# Reviewing a minibinder against an amino acid-binding ACT domain protein

The starting design is an 87-residue helical minibinder that rests its third and fourth helices on the strands and neighbouring loops of an amino acid-binding ACT domain protein.

Target sequence: MKIKQISIFLENTAGRIADVTKALKEAGVNLRALMIADTADFGILRIIADDSEHALEVLKKAKFTTRTTDVLAVSVKDSVGSLHEVMQLFQSHGINIEYLYASMEKTGNTAVIIFKVEDADKGLAVIKNAGLSGSHSL

Starting design: GIKEFLEEALKILDAAAANDEGIQKNFMEALEAFMKEAKKYPDELRELYGFAEAFLKYAENANVKQIKKAIKIMKKQIRIVLKRLNQ

Computed backbone of the complex, before any changes:
């Protein structure tokens, strides 16, 4: 499934992540997944929100610098080799993975992994043809 | 192309860091030029654009030491993208 990721650019990241989560909490926005790509002085907080447009509005009103990016939500079975099969699927179709992270969502024996790939539309087609794009709340 | 643009951006940032007099103006001008050209690569440079935008706001009230640090961080982020493009 192709979904919107919000990238939030934070200077002096100590405490600024808490400012972000406070703004979202007060607005009733729930986080489904997150990761930080950082330095101690500046970092990127990447999030998946349950309501991306509302989250963006809240963060902009709070004066955070944000960008959105298309990412893929991929269902991965909780069994040996399942993640490897997804990695091979992308590799065999020439899909470069820039980064990935796990969501906080679990559905039975599956996990949802967020992938940032170079060509989101091609990546989406690949995971749809393999039956990996459905069966999650993201 | 995008690699040549990013390599030139590193050189411009080095030049800005080398001259304490006017460093704020030079850095802010470099970031504005970077953002204008980075729009040509909306998928590849999306987050670099965001860094440039954040540093532009930060630089408005930053001193020389803080701007030199911001330049180093911006260069690091550019190099991360260059490494990815070389794979």
């Amino acid at each position: 499934m192709k979904i919107k990721q919000i990238s939030i650019f934070l200077e002096n990241t100590a405490g600024r992540i808490a400012d972000v989560t406070k703004a979202l909490k007060e607005a009733g926005v729930n986080l489904r997944a997150l990761m930080i790509a950082d330095t101690a002085d500046f970092g990127i907080l990447r999030i998946i929100a349950d309501d991306s447009e509302h989250a963006l509005e809240v963060l902009k009103k709070a004066k955070f610098t944000t960008r959105t990016t298309d990412v893929l939500a991929v269902s991965v079975k909780d069994s040996v080799g399942s993640l490897h099969e997804v990695m091979q699927l992308f590799q065999s179709h020439g899909i470069n993975i820039e980064y990935l992270y796990a969501s906080m969502e679990k559905t039975g024996n599956t996990a949802v992994i967020i992938f940032k790939v170079e060509d989101a539309d091609k990546g989406l087609a690949v995971i749809k043809n393999a039956g990996l794009s459905g069966s999650h709340s993201l | 192309g995008i690699k040549e643009f990013l390599e030139e951006a590193l050189k411009i940032l080095d030049a800005a860091a080398a001259n304490d007099e006017g460093i704020q103006k030079n850095f802010m001008e470099a970031l504005e030029a970077f953002m204008k050209e980075a729009k040509k690569y909306p998928d590849e440079l999306r987050e670099l654009y965001g860094f440039a935008e954040a540093f532009l706001k930060y630089a408005e009230n930053a001193n020389v030491k803080q701007i030199k640090k911001a330049i180093k961080i911006m260069k690091k982020q550019i190099r991360i993208v260059l490494k990815r493009l070389n794979q």

All structures and binding effects described here are computed, and none is measured.

Helix 3 supplies most of the interface. Binder Glu47 forms a salt bridge with target Arg46, while binder Phe51, Phe55 and Tyr58 cover a hydrophobic patch made of target Phe9, Phe42 and Ile44. The same helix runs past target Thr65 and Arg67. From helix 4, binder Lys69 and Arg84 pair with target Asp41 and Glu98, respectively.

Each candidate is made from, and compared with, the working design, meaning the best design so far. Replacements always refer to the binder.

## 1. F55Y

F55Y probably leaves the binder with lower predicted affinity. Binder Phe55 lies against target Phe42, and the tyrosine version cannot be placed reliably. The added hydroxyl may be costly to bury in this nonpolar contact.

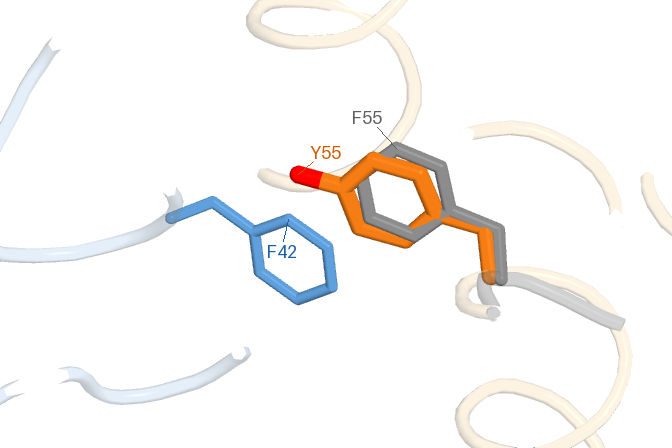
F55Y beside target Phe42, with the old side chain in gray, the new one in orange and the target in blue. Dashes in these pictures mark polar contacts in a single prediction; the text goes by what most predictions agree on, which may be fewer bonds.

## 2. E47V

With E47V, the binder likely ranks below the working design in predicted binding. Besides its salt bridge, binder Glu47 hydrogen-bonds to target Ser7 and leans on target Phe9 and Ile44. The candidate has no dependable pose, plausibly because valine can make neither polar interaction.

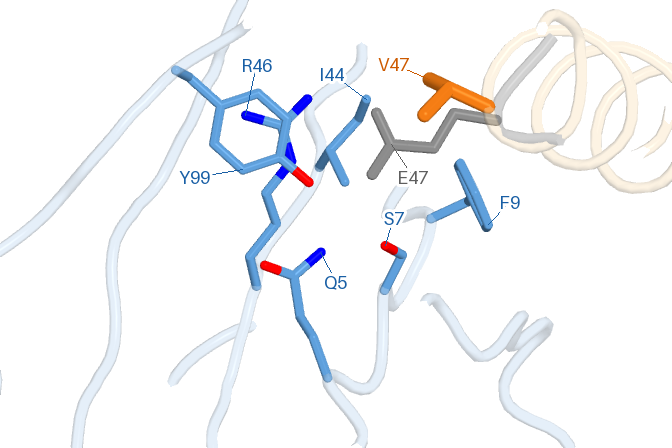
E47V laid onto the earlier pose, near target Ser7, Phe9, Ile44 and Arg46.

## 3. K57S

Provided K57S is present, the binder's hold is expected to loosen. Binder Lys57 hydrogen-bonds to Thr65 in a target loop. Serine may be too short to span that gap, although its placement is uncertain.

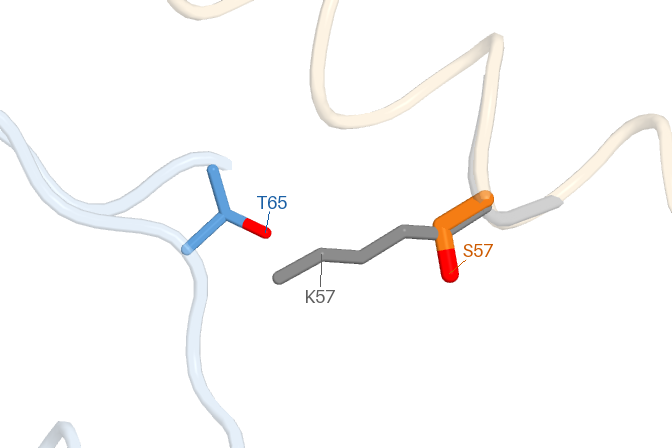
K57S overlaid on the earlier pose, beside target Thr65.

## 4. F51W

Here F51W is examined, and predicted binding is essentially unaffected. Binder Trp51 keeps the contacts with target Phe9 and Ile44 and extends to target Phe42 and Gly43. Binder Tyr58 also reaches target Glu11, while binder Glu47 loses its packing against target Ser7. The larger ring fits without a clear benefit, so Phe51 stays.

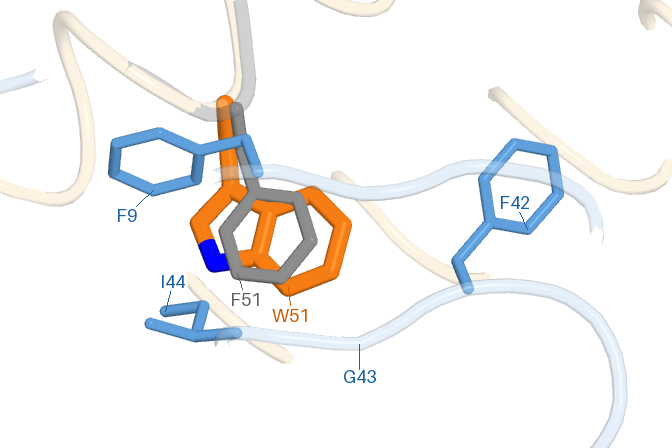
F51W among target Phe9, Phe42, Gly43 and Ile44.

## 5. E47Q

E47Q is predicted to leave the binder attached less tightly, with no well-defined pose. Glutamine has the length of binder Glu47 and can still hydrogen-bond, but it is neutral. This suggests that the charge pairing with target Arg46 matters in itself.

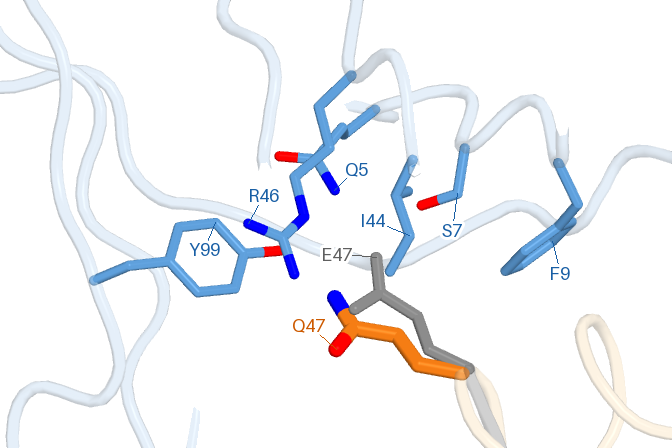
E47Q laid onto the earlier pose, near target Ser7 and Arg46.

## 6. G50L

With G50L, the binder falls below the working design in predicted binding. Binder Gly50, on helix 3, only grazes target Phe9, Thr65 and Arg67. Leucine might seem able to fill the space, but no convincing complex emerges. In these surroundings, a side chain may disturb the seating of the helix.

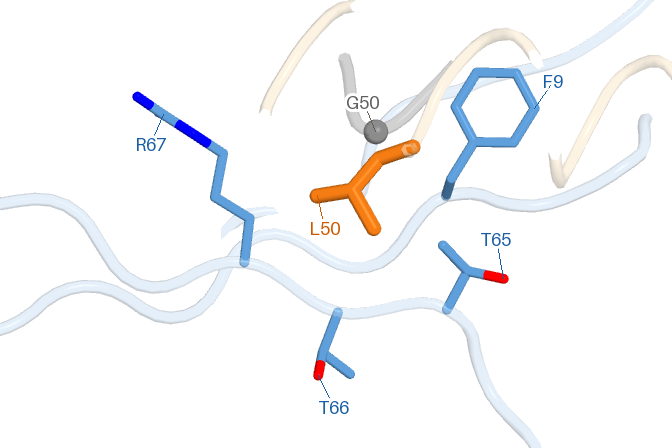
G50L with target Phe9, Thr65, Thr66 and Arg67.

## 7. F51S and E53Y

With F51S and E53Y both present, the modelled hold loosens. Binder Phe51 normally covers target Phe9 and Ile44, and binder Glu53 rests on target Thr65. The new contacts are unresolved. Removing a ring from the hydrophobic patch is a plausible cause, but the effects of the two replacements cannot be separated.

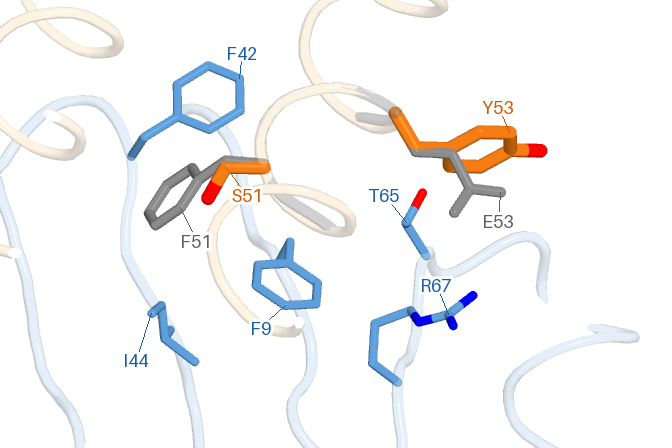
F51S and E53Y overlaid on the earlier pose, near target Phe9, Ile44 and Thr65.

## 8. A54N

This candidate carries A54N, which diminishes predicted binding. The methyl group of binder Ala54 sits against target Thr65, whereas the asparagine version has no trustworthy placement. Its amide may give up water without finding well-aligned partners.

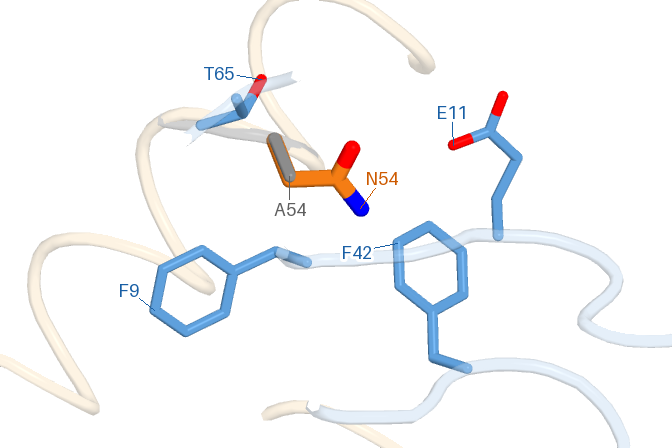
A54N laid onto the earlier pose, among target Phe9, Glu11, Phe42 and Thr65.

## 9. Y49W and G50L

Together, Y49W and G50L probably leave the computed hold about as tight as before. Binder Tyr49 lies along target Arg67, which Trp49 only brushes. Binder Leu50 now reaches target Ser7, Phe9, Ile44 and Thr65 through Arg67. Target Phe9 gains contact with binder Ala54 and Phe55 and loses it with binder Glu47.

Since G50L alone fares worse, Trp49 appears to compensate, perhaps by letting the helix settle differently. Neither replacement is carried forward.

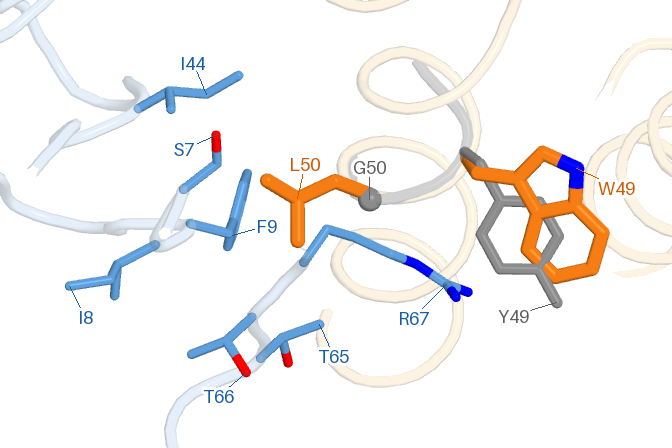
Y49W and G50L with target Ser7, Phe9, Ile44, Thr65 and Arg67.

## 10. I73K

With I73K, the binder likely ranks alongside the working design in predicted affinity. On helix 4, binder Ile73 touches target Asp41 and Phe42. Lys73 keeps only the Asp41 contact and forms no salt bridge, while binder Phe51 picks up target Gly43. The position seems tolerant, and Ile73 stays.

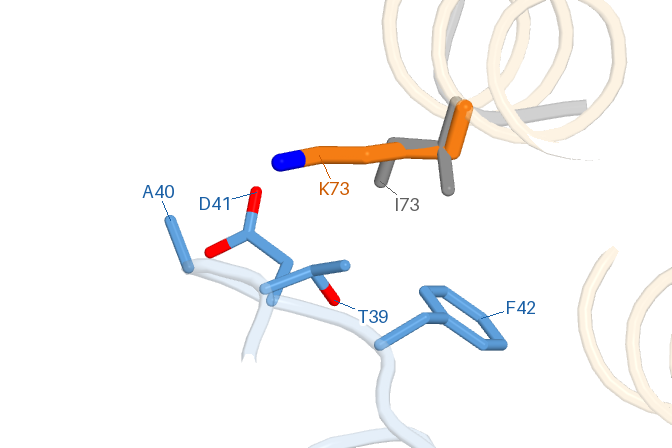
I73K beside target Thr39, Asp41 and Phe42.

## 11. Q77L

Once Q77L is present, the hold is expected to weaken. Binder Gln77, on helix 4, makes only glancing contact with target Thr39, and the candidate's pose is uncertain. So slight a contact does not explain the loss.

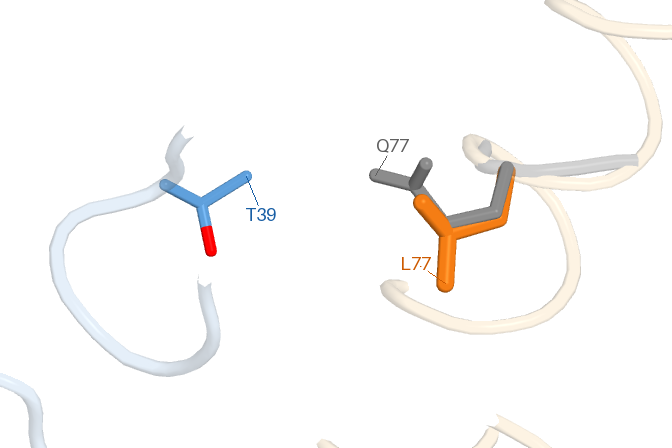
Q77L overlaid on the earlier pose, near target Thr39.

## 12. E47F

Here E47F is examined, and computed binding is diminished. A ring could in principle suit target Phe9 and Ile44, but no reliable arrangement appears. As with valine and glutamine, the likely cost is the salt bridge to target Arg46.

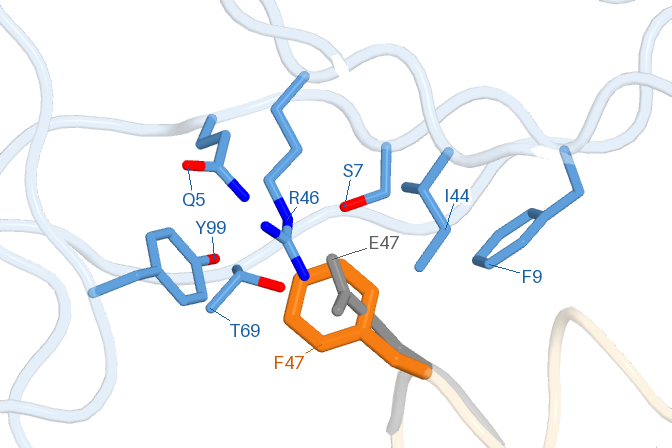
E47F laid onto the earlier pose, among target Ser7, Phe9, Ile44 and Arg46.

## 13. Q77S

Q77S probably lowers the modelled affinity, and it leaves the binder's placement unclear. A small polar residue thus falls short of binder Gln77, as leucine does. The marginal contact with target Thr39 again offers no explanation.

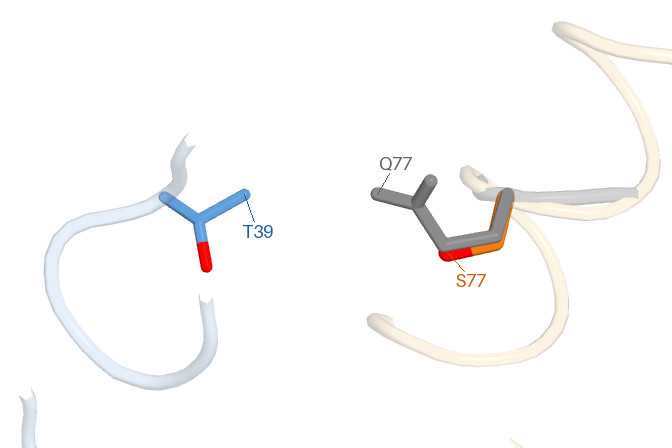
Q77S overlaid on the earlier pose, beside target Thr39.

## 14. G50S

With G50S, the binder is predicted to rank below the working design. Even a small side chain in place of binder Gly50, near target Phe9 and Arg67, leaves the complex poorly defined. This fits a preference for close backbone approach, at least while binder Tyr49 is present.

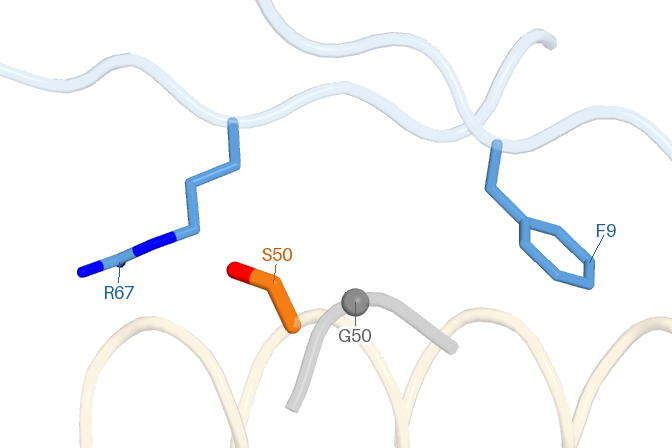
G50S with target Phe9 and Arg67.

## 15. R46D

With R46D present, the predicted grip holds about steady. Binder Arg46 hydrogen-bonds to the backbone of target Thr68 and touches target Thr69, but lies near the like charge of target Arg67. Asp46 trades those contacts for a salt bridge with that arginine, while binder Glu47 loses its hydrogen bond and packing with target Ser7. Gains and losses may cancel, and the replacement is not kept.

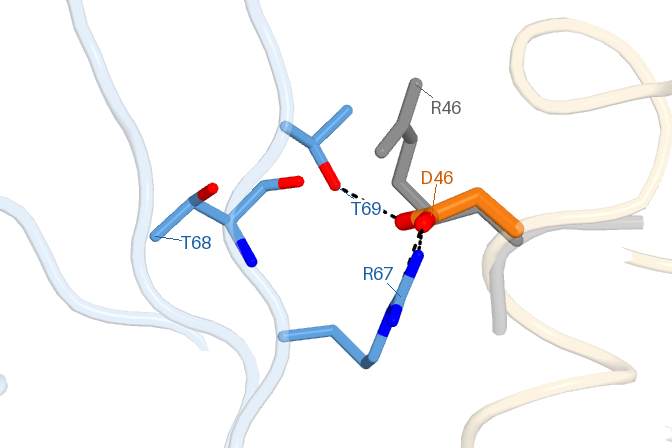
R46D beside target Arg67, Thr68 and Thr69.

## 16. A54H

Here A54H is examined, and it enhances predicted binding. Binder Ala54 touches only target Thr65. His54 keeps that contact, lies against target Phe9 and Phe42, and hydrogen-bonds to target Glu11, Thr65 and the backbone of Phe9. Its flat ring seems to combine packing and polar pairing in a way that asparagine cannot. A54H joins the working design.

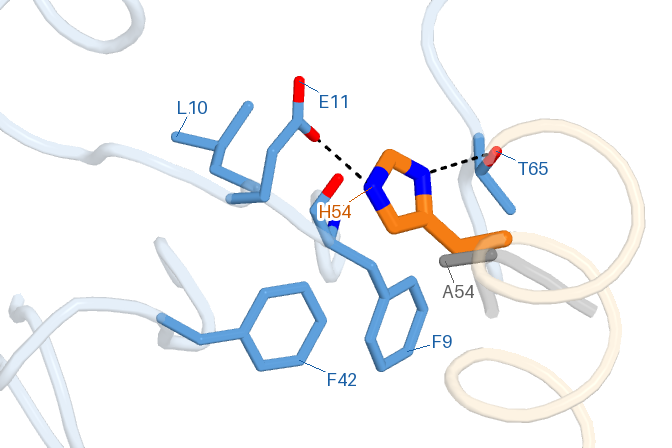
A54H among target Phe9, Glu11, Phe42 and Thr65.

## 17. R46N

R46N is predicted to leave the binder attached far more tightly. Like the arginine it replaces, binder Asn46 hydrogen-bonds to the backbone of target Thr68, and it adds hydrogen bonds to target Arg67 and Thr69. The neutral amide probably relieves the repulsion while preserving the backbone bond that aspartate gives up. R46N is carried forward with A54H.

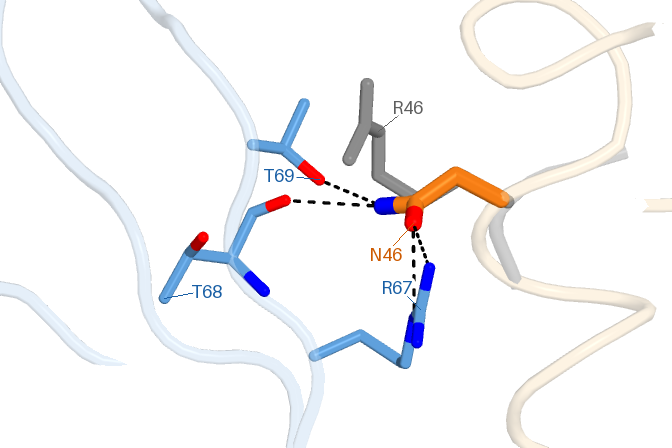
R46N beside target Arg67, Thr68 and Thr69.

## 18. H54W

With H54W, the binder likely ranks below the working design in computed binding. Binder Trp54 retains the bond to the backbone of target Phe9 and spreads onto target Leu10 and Glu11. However, the hydrogen bonds to target Glu11 and Thr65 disappear, and binder Tyr58 loses contact with that glutamate. Extra surface apparently does not repay these losses, so His54 stays.

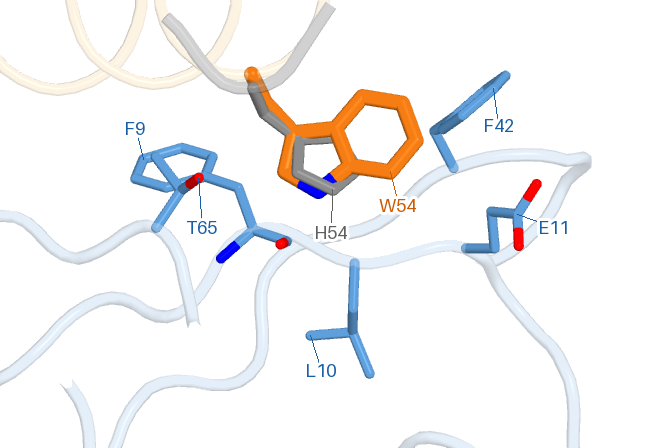
H54W among target Phe9, Leu10, Glu11, Phe42 and Thr65.

## 19. F55L and I73A

Provided F55L and I73A are both present, the hold is expected to tighten. Both smaller side chains still touch target Phe42, and binder Phe51 and Ala70 now reach it too. Binder His54 exchanges its hydrogen bond to target Thr65 for one to the backbone of target Glu11. Less bulk may let both helices close around target Phe42, though neither replacement can be credited alone. Both are kept.

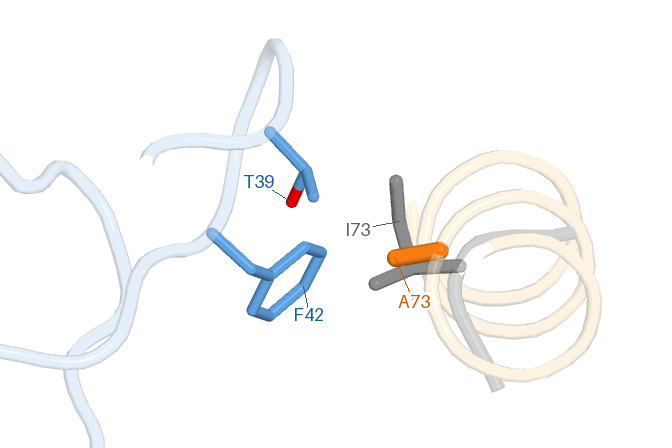
I73A with target Thr39 and Phe42.

## The resulting design

The best design overall carries R46N, A54H, F55L and I73A. It ranks far above the start in predicted binding, and its interface is modelled with confidence.

Final sequence: GIKEFLEEALKILDAAAANDEGIQKNFMEALEAFMKEAKKYPDELNELYGFAEHLLKYAENANVKQIKKAIKAMKKQIRIVLKRLNQ

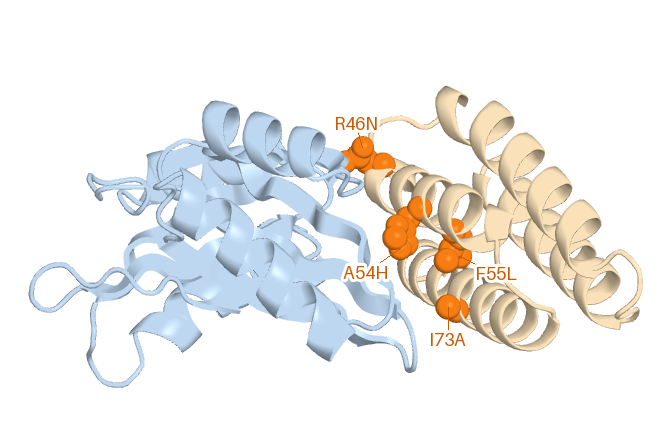
The whole final complex, with the target in pale blue, the binder in pale orange and the side chains that differ from the start as orange spheres.

## What this target wants from a binder

The predictions favor a helix that combines well-placed polar groups with hydrophobic cover. At binder position 47 they favor glutamate, paired with target Arg46 and Ser7. At position 46 they favor a neutral asparagine that bonds to target Arg67 and the backbone of Thr68. At position 54, histidine does best among the residues tried, lying against target Phe9 while bonding to its backbone and to target Glu11.

Over target Phe9, Phe42 and Ile44, the preferred cover is an aromatic residue at binder position 51, with Leu55 and Ala73 as a pair. Binder Lys57 is worth keeping, as is Gln77, although its role is unexplained. The salt bridges from binder Lys69 and Arg84 persist in the final model, but no candidate tests them.

The predictions argue against removing the charge at binder position 47, placing tyrosine at 55, using asparagine or tryptophan at 54, or giving Gly50 a side chain with no accompanying change. They also give little reason to add bulk for its own sake: tryptophan at 51 or 54 touches more of the target without improving modelled binding.